# Mutating a nanobody against a Fusobacterium PH domain-containing protein

Target sequence: MSIPAELLNIVFVEELKATPPEIEKMLVNGERVIASFKSLRDIGAITNKRIIYFNKQGLIGKKIEAYSIPLRSIDMFSSENAGIIDFTTEFQLWTKVGVMKMSFPKKVDVHNIIRAFSEYIL

Starting nanobody: QVQLQESGGGLVQAGGSLRLSCAASGNSIKDLALGWYRQAPGKEREFVAGIRLDEIRYADSVKGRFTISRDNAKNTVYLQMNSLKPEDTAVYYCAALDLLTNEKYWGQGTQVTVSS

The two are predicted to dock like this:
């Protein structure tokens, strides 16, 4: 199993107030952003259809510009309130191509994220 | 890949003060979330204080008495512990989370003993 290194462990450090234009351009009919975030180097979003991870280094021709992980591809997920150092809520997602981990700042309201994932599992 | 070394523990009278240090090697502490945990004999390891980017958090039991800070130039995080109580007696561990990789690291611990 070869999941891209950028997706193995995603650490979001801040929730964004507005959806970045790079992500808005990718949305399809009927797709809405539930929340958008930044990591130290990149940006991402959760929509009603997918998880988007946008690699800003890809804009300079280095790597793949964006990853889309359809919510339908998630077989199972877990959430843990006890991230190390008490700053994060951690998710583990079991997908068809491997396991990925995502961390969100604790002040992020993860209830909407859990609801979005659950709609496609249940 | 990140190593953490605690120092500054020891024996102190109740009401006294100590400053713990945690020197990091391997990565810049700018890219880490850093904090302190403690474990008293027979108890679970518990969170004490943490610092991530510009955000600081404390356990309720230490608010107002303990202060976490960092020195990026020395790659070191500190825990200033004032008004110490016998209940603060524990092994204190430095912990780190790599904000780029989500990897977690622990130090070896330093003993703090507060005598009544």
């Amino acid at each position: 199993m070869s999941i891209p290194a950028e997706l193995l462990n995603i650490v979001f450090v801040e929730e964004l107030k507005a959806t970045p234009p790079e992500i808005e351009k990718m949305l399809v009919n009927g797709e809405r952003v539930i929340a958008s975030f930044k990591s130290l180097r990149d940006i991402g979003a959760i929509t009603n259809k997918r998880i988007i991870y946008f690699n800003k280094q890809g804009l300079i021709g280095k790597k793949i510009e964006a990853y889309s992980i359809p919510l339908r591809s998630i077989d199972m997920f877990s959430s843990e309130n006890a991230g190390i150092i008490d700053f994060t809520t951690e998710f583990q997602l079991w997908t068809k191509v491997g396991v990925m981990k995502m961390s969100f700042p604790k002040k992020v309201d993860v209830h909407n994220i859990i609801r979005a994932f659950s709609e496609y599992i249940l | 890949q990140v190593q953490l070394q605690e120092s500054g523990g020891g024996l102190v009278q109740a009401g006294g003060s100590l400053r713990l240090s945690c020197a990091a090697s391997g990565n810049s502490i700018k890219d880490l979330a850093l904090g302190w945990y403690r474990q008293a004999p027979g108890k679970e390891r518990e969170f004490v204080a943490g610092i991530r980017l510009d955000e600081i958090r404390y356990a309720d039991s230490v608010k107002g008495r303990f202060t976490i800070s960092r020195d990026n130039a020395k790659n070191t995080v500190y825990l200033q512990m004032n008004s110490l109580k016998p209940e603060d007696t524990a092994v204190y561990y430095c912990a780190a989370l790599d904000l780029l990789t989500n990897e977690k690291y622990w130090g070896q611990g330093t003993q703090v003993t507060v005598s009544s």

The site combined target strand residues, including Val11, Val13 and Glu90, with loops bearing Leu40, Arg41, Ile84 through Phe87, and Lys107. The nanobody's framework lay against Ile84 to Asp86, its CDR2 loop met Val13 and Phe87, and its CDR3 loop reached Val11, Leu40, Ile84 and Glu90.

All structures and binding outcomes here were computed, not measured. Residues are numbered sequentially rather than by an antibody scheme. Each design was built on the best so far, the current lead, initially the starting nanobody.

## Design 1: A33I

In this model, A33I appeared to leave the nanobody worse at binding the target. Ala33 in CDR1 had only grazed target Ile85 and Phe87. The variant could not be placed reliably, so crowding by the branched isoleucine is only a possibility.

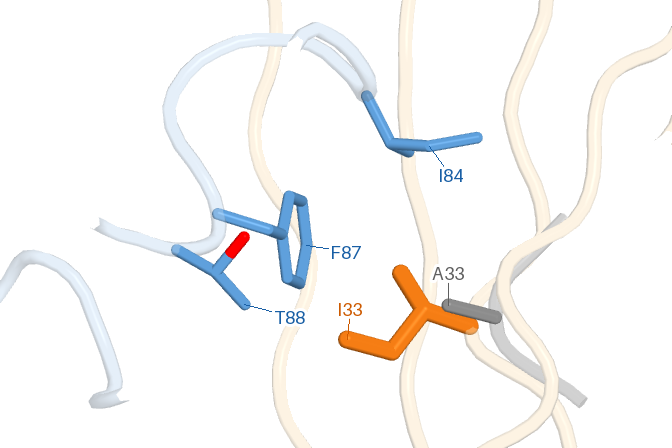
A33I, with the old side chain gray, the new one orange, and target Ile84, Phe87 and Thr88 blue. Only one of the repeated predictions is pictured each time, with dashes for its possible hydrogen bonds; a bond that most other predictions lack is treated as absent in the text.

## Design 2: R57K

For the R57K variant, binding was expected to match the current lead's. In CDR2, lysine kept arginine's hydrogen bond to the target's Asp86 backbone and its packing against Phe87, suggesting that either long cation served. Binder Asn102 gained a hydrogen bond to target Glu90, but the lead stood.

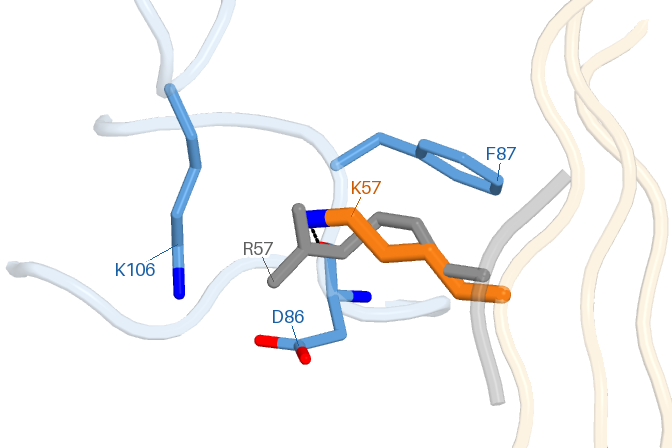
R57K beside target Asp86, Phe87 and Lys106.

## Design 3: L34V

The L34V variant was predicted to bind about as well as the current lead, and was not kept. Both side chains at this CDR1 position merely brushed target Ile85. Binder Asn102 again bonded to target Glu90 without evident benefit.

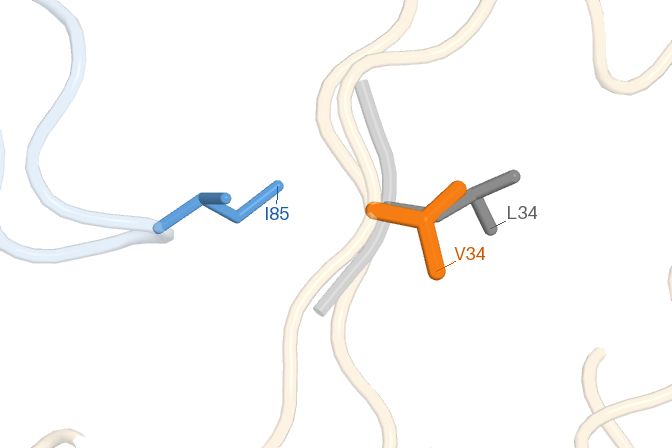
L34V near target Ile85.

## Design 4: D31Y and R57E

With D31Y and R57E, recognition of the target was predicted to deteriorate. Asp31 in CDR1 had scarcely met target Leu40, whereas binder Arg57 had bonded to the target's Asp86 backbone. No dependable pose emerged. Glutamate might have repelled Asp86, but neither mutation was tested alone.

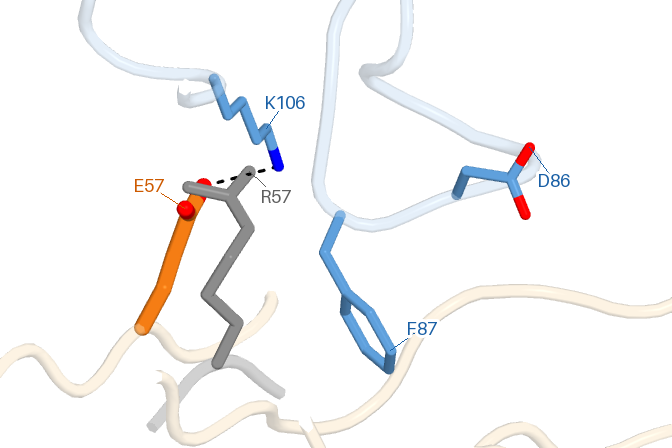
R57E beside target Asp86, Phe87 and Lys106.

## Design 5: L53Y

Compared with the current lead, the binder carrying L53Y showed a loss of predicted affinity. Leu53 in CDR2 had rested on target Val13. Tyrosine's placement was uncertain; its larger, rigid ring may have fitted that aliphatic contact poorly.

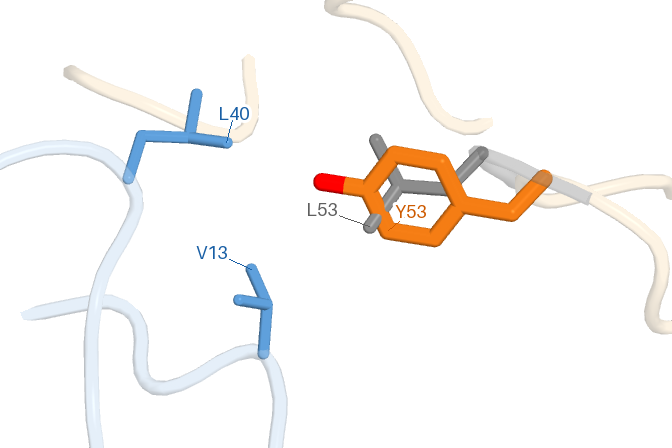
L53Y with target Val13 and Leu40.

## Design 6: L99W

In the model, L99W appeared to weaken binding. Leu99 in CDR3 had packed against target Leu40, and the variant found no convincing arrangement. Since tryptophan is also hydrophobic, size or shape was the likelier difficulty.

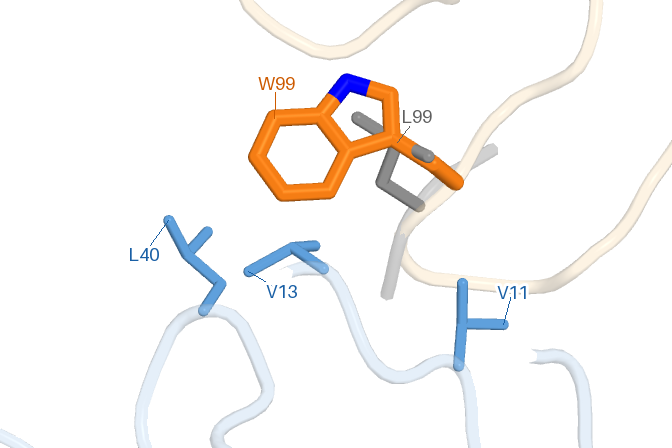
L99W with target Val11, Val13 and Leu40.

## Design 7: L99E

For L99E, binding was expected to be weaker than the current lead's. The modelled complex was unreliable, but replacing the leucine against target Leu40 with a carboxylate plausibly incurred the cost of stripping water from a charge.

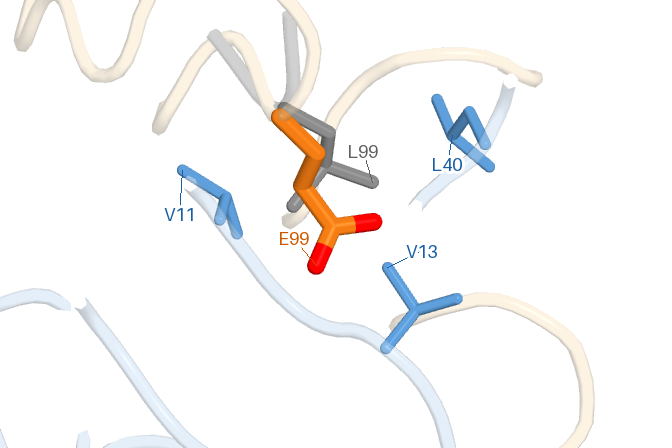
L99E with target Val11, Val13 and Leu40.

## Design 8: R52V and N102W

The variant with R52V and N102W was predicted to bind far less avidly than the current lead. Arg52 in CDR2 had bonded to the target's Val13 backbone and lain against Phe87; Asn102 in CDR3 had touched target Asn9 and Val11. Without a trustworthy pose or separate variants, the loss could not be assigned to shortening one or enlarging the other.

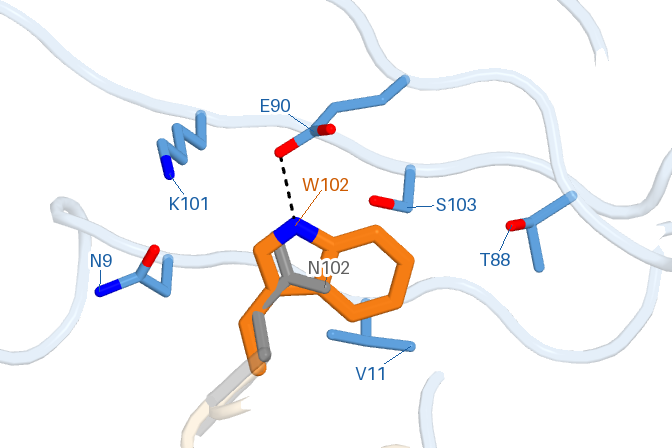
N102W among target Asn9, Val11, Thr88, Glu90, Lys101 and Ser103.

## Design 9: E55F

With E55F, recognition was predicted to worsen. Glu55 in CDR2 had leaned on target Phe87, seemingly a reasonable partner for another aromatic ring. The variant gave no clear binding geometry, and the contacts did not explain the result.

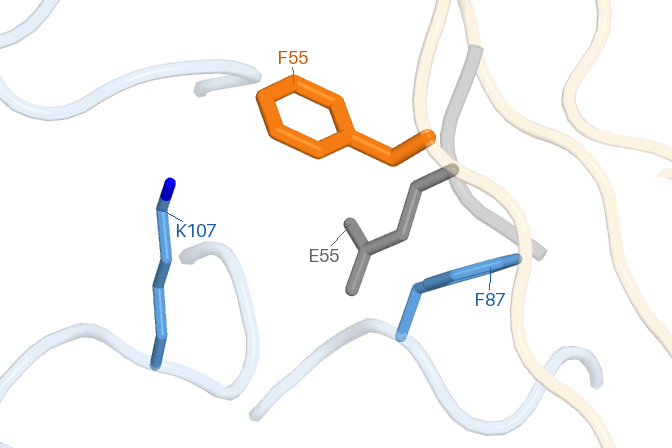
E55F near target Phe87 and Lys107.

## Design 10: A33Y

Relative to the current lead, A33Y brought a large loss of computed affinity. Binder Ala33 had skimmed target Ile85 and Phe87, and no credible complex emerged with tyrosine. Together with A33I, this suggested a space that tolerated bulk poorly.

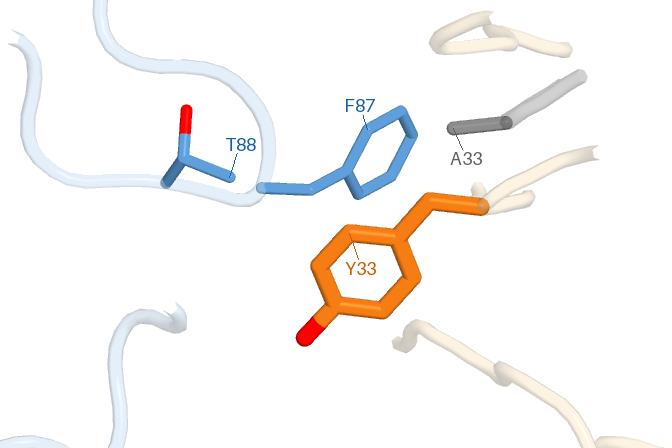
A33Y near target Phe87 and Thr88.

## Design 11: R52M

In this model, R52M appeared to make the nanobody a better binder. Methionine gave up arginine's hydrogen bond to the target's Val13 backbone but stayed against Phe87. Binder Leu53 gained contact with target Leu40, and binder Glu55 formed a salt bridge with target Lys107. A flexible, uncharged chain probably suited these nonpolar surroundings better. This design became the current lead.

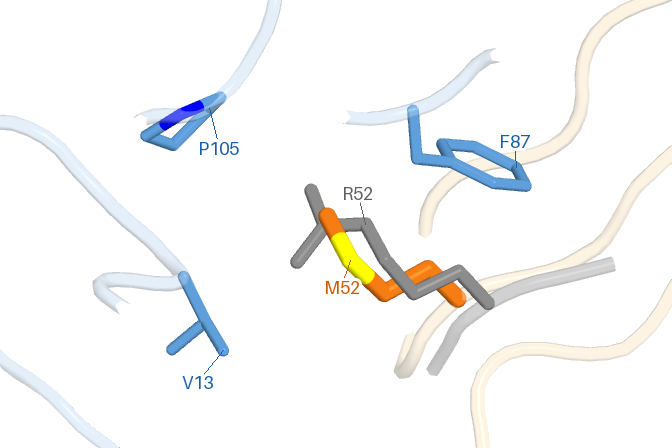
R52M with target Val13, Phe87 and Pro105.

## Design 12: L100Q

For L100Q, binding was expected to be on par with the current lead's. Leu100 in CDR3 had packed against target Leu40 and Arg41; glutamine kept the former contact and hydrogen-bonded to the latter. Binder Asp31 gained a salt bridge to Arg41, while binder Lys104 lost its bridge to target Glu90 and binder Leu53 left Leu40. These changes may have cancelled, and Leu100 stayed.

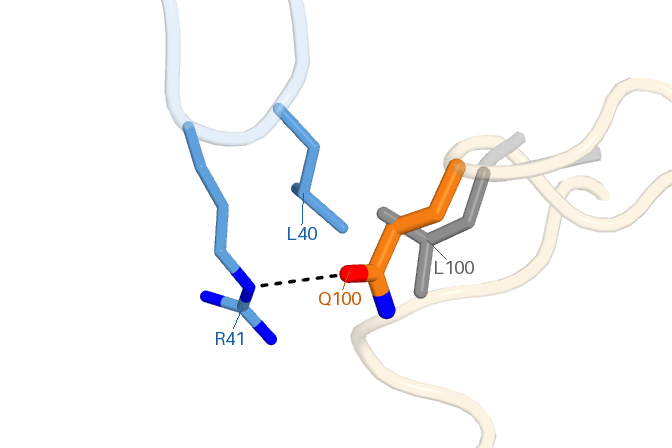
L100Q beside target Leu40 and Arg41.

## Design 13: L99I

The L99I variant was predicted to bind less avidly than the current lead. In the lead, binder Leu99 touched target Val13 and Leu40; isoleucine retained Leu40 but traded Val13 for Val11. With tryptophan and glutamate also disfavored, leucine's particular shape seemed to matter.

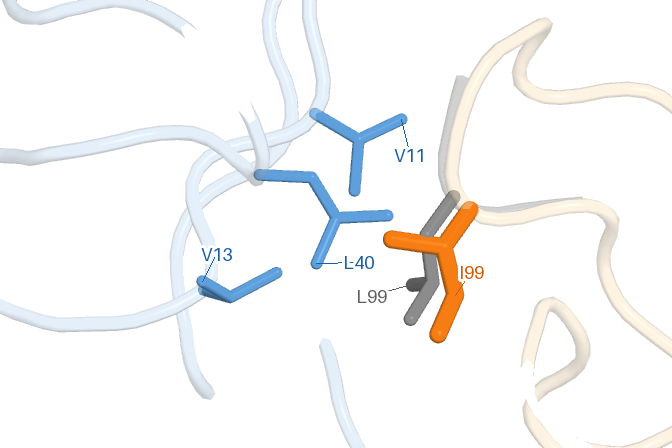
L99I with target Val11, Val13 and Leu40.

## Design 14: L53V and E55W

With L53V and E55W, recognition was predicted to improve. Binder Val53 held on to target Val13 but relinquished Leu40. Tryptophan lost glutamate's salt bridge to target Lys107, yet still packed against Lys107 and Phe87 and added Pro105. Binder Met52 also reached Pro105, and binder Phe47 gained contact with target Ile85.

A broad indole can cover proline and lysine's hydrocarbon stem, perhaps in a way the phenylalanine of E55F could not. However, the surrounding binder had changed too, and neither mutation was isolated. Both were carried forward.

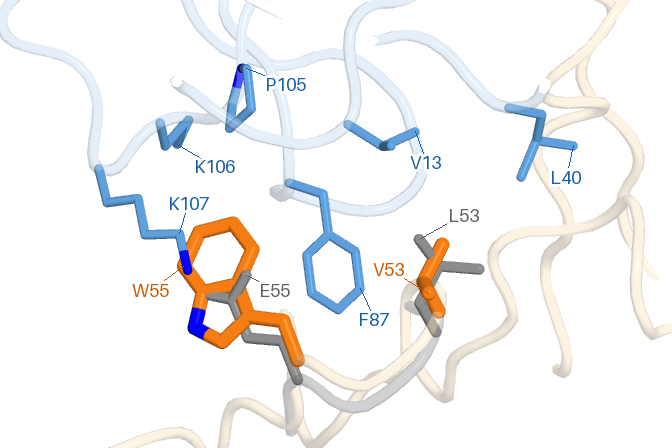
L53V and E55W with target Val13, Leu40, Phe87, Pro105, Lys106 and Lys107.

## Design 15: G50L

Compared with the current lead, the binder carrying G50L showed a gain in predicted affinity. Gly50 in CDR2 had hardly reached target Phe87, whereas leucine packed against it, probably filling a gap. Binder Ala33 and Tyr37 also met Phe87, and binder Ala95 met target Ile85. In exchange, Tyr37 lost its hydrogen bond to the Ile85 backbone, and binder Phe47 left target Ile85 and Asp86. The mutation was kept.

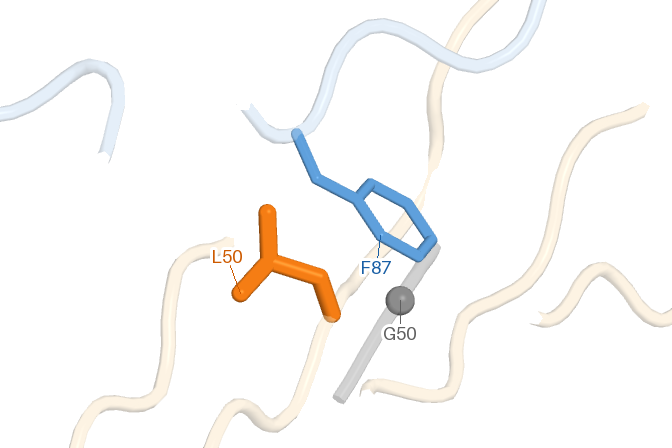
G50L beside target Phe87.

## Design 16: Y105F

In this model, Y105F appeared to leave binding no better or worse. Tyr105 in CDR3 had only brushed target Ile85, and phenylalanine made no lasting contact, suggesting that the hydroxyl contributed little. The current lead was retained.

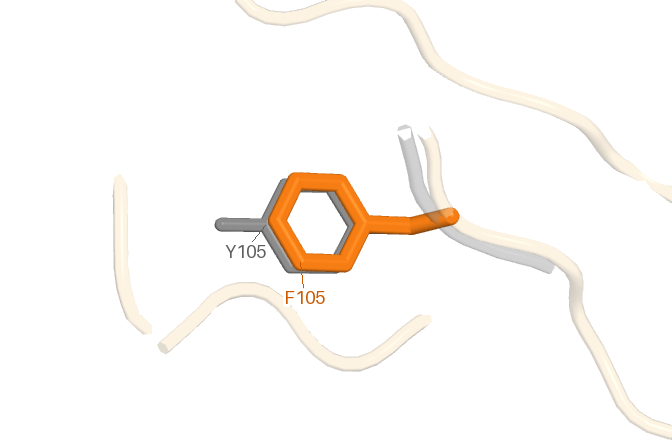
Y105F, with no target residue near enough to be drawn.

## What the target favored

The best design combined R52M, L53V, E55W and G50L. Its interface was confidently modelled, and it was predicted to bind far better than the starting nanobody.

Final nanobody: QVQLQESGGGLVQAGGSLRLSCAASGNSIKDLALGWYRQAPGKEREFVALIMVDWIRYADSVKGRFTISRDNAKNTVYLQMNSLKPEDTAVYYCAALDLLTNEKYWGQGTQVTVSS

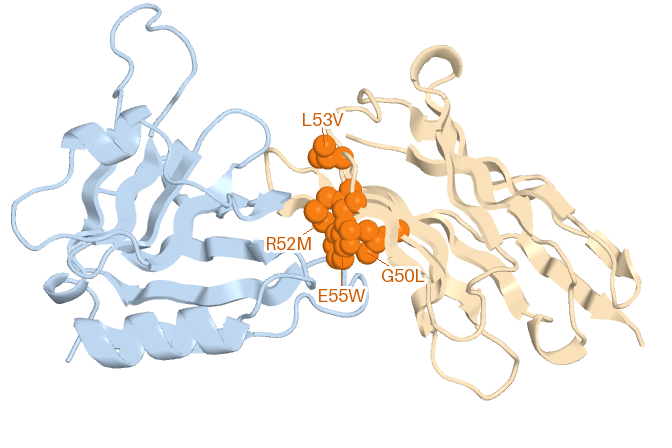
The final complex, with the target pale blue, the binder pale orange and the mutated side chains as orange spheres.

The predictions favored hydrophobic enclosure of target Phe87, with leucine at binder position 50, methionine at 52 and a small alanine at 33, supported by Tyr37 and Leu97. They also favored binder Val53 and Trp55 as a pair, the first on target Val13 and the second across target Pro105 to Lys107.

Elsewhere, the framework aromatics Tyr37 and Trp106 covered target Ile84 and Ile85, and binder Leu99 fitted target Val13 and Leu40. Polar links ran from Tyr37 to the target backbone, and from binder Asn102 and Lys104 to target Glu90. Binder position 57 tolerated lysine, and 100 tolerated glutamine.

The predictions argued against bulk at binder position 33, tyrosine at 53, phenylalanine alone at 55 and every tested replacement of Leu99. They also disfavored D31Y paired with R57E, and R52V paired with N102W. Overall, they favored nonpolar side chains of matching shape, even at the expense of a hydrogen bond or salt bridge.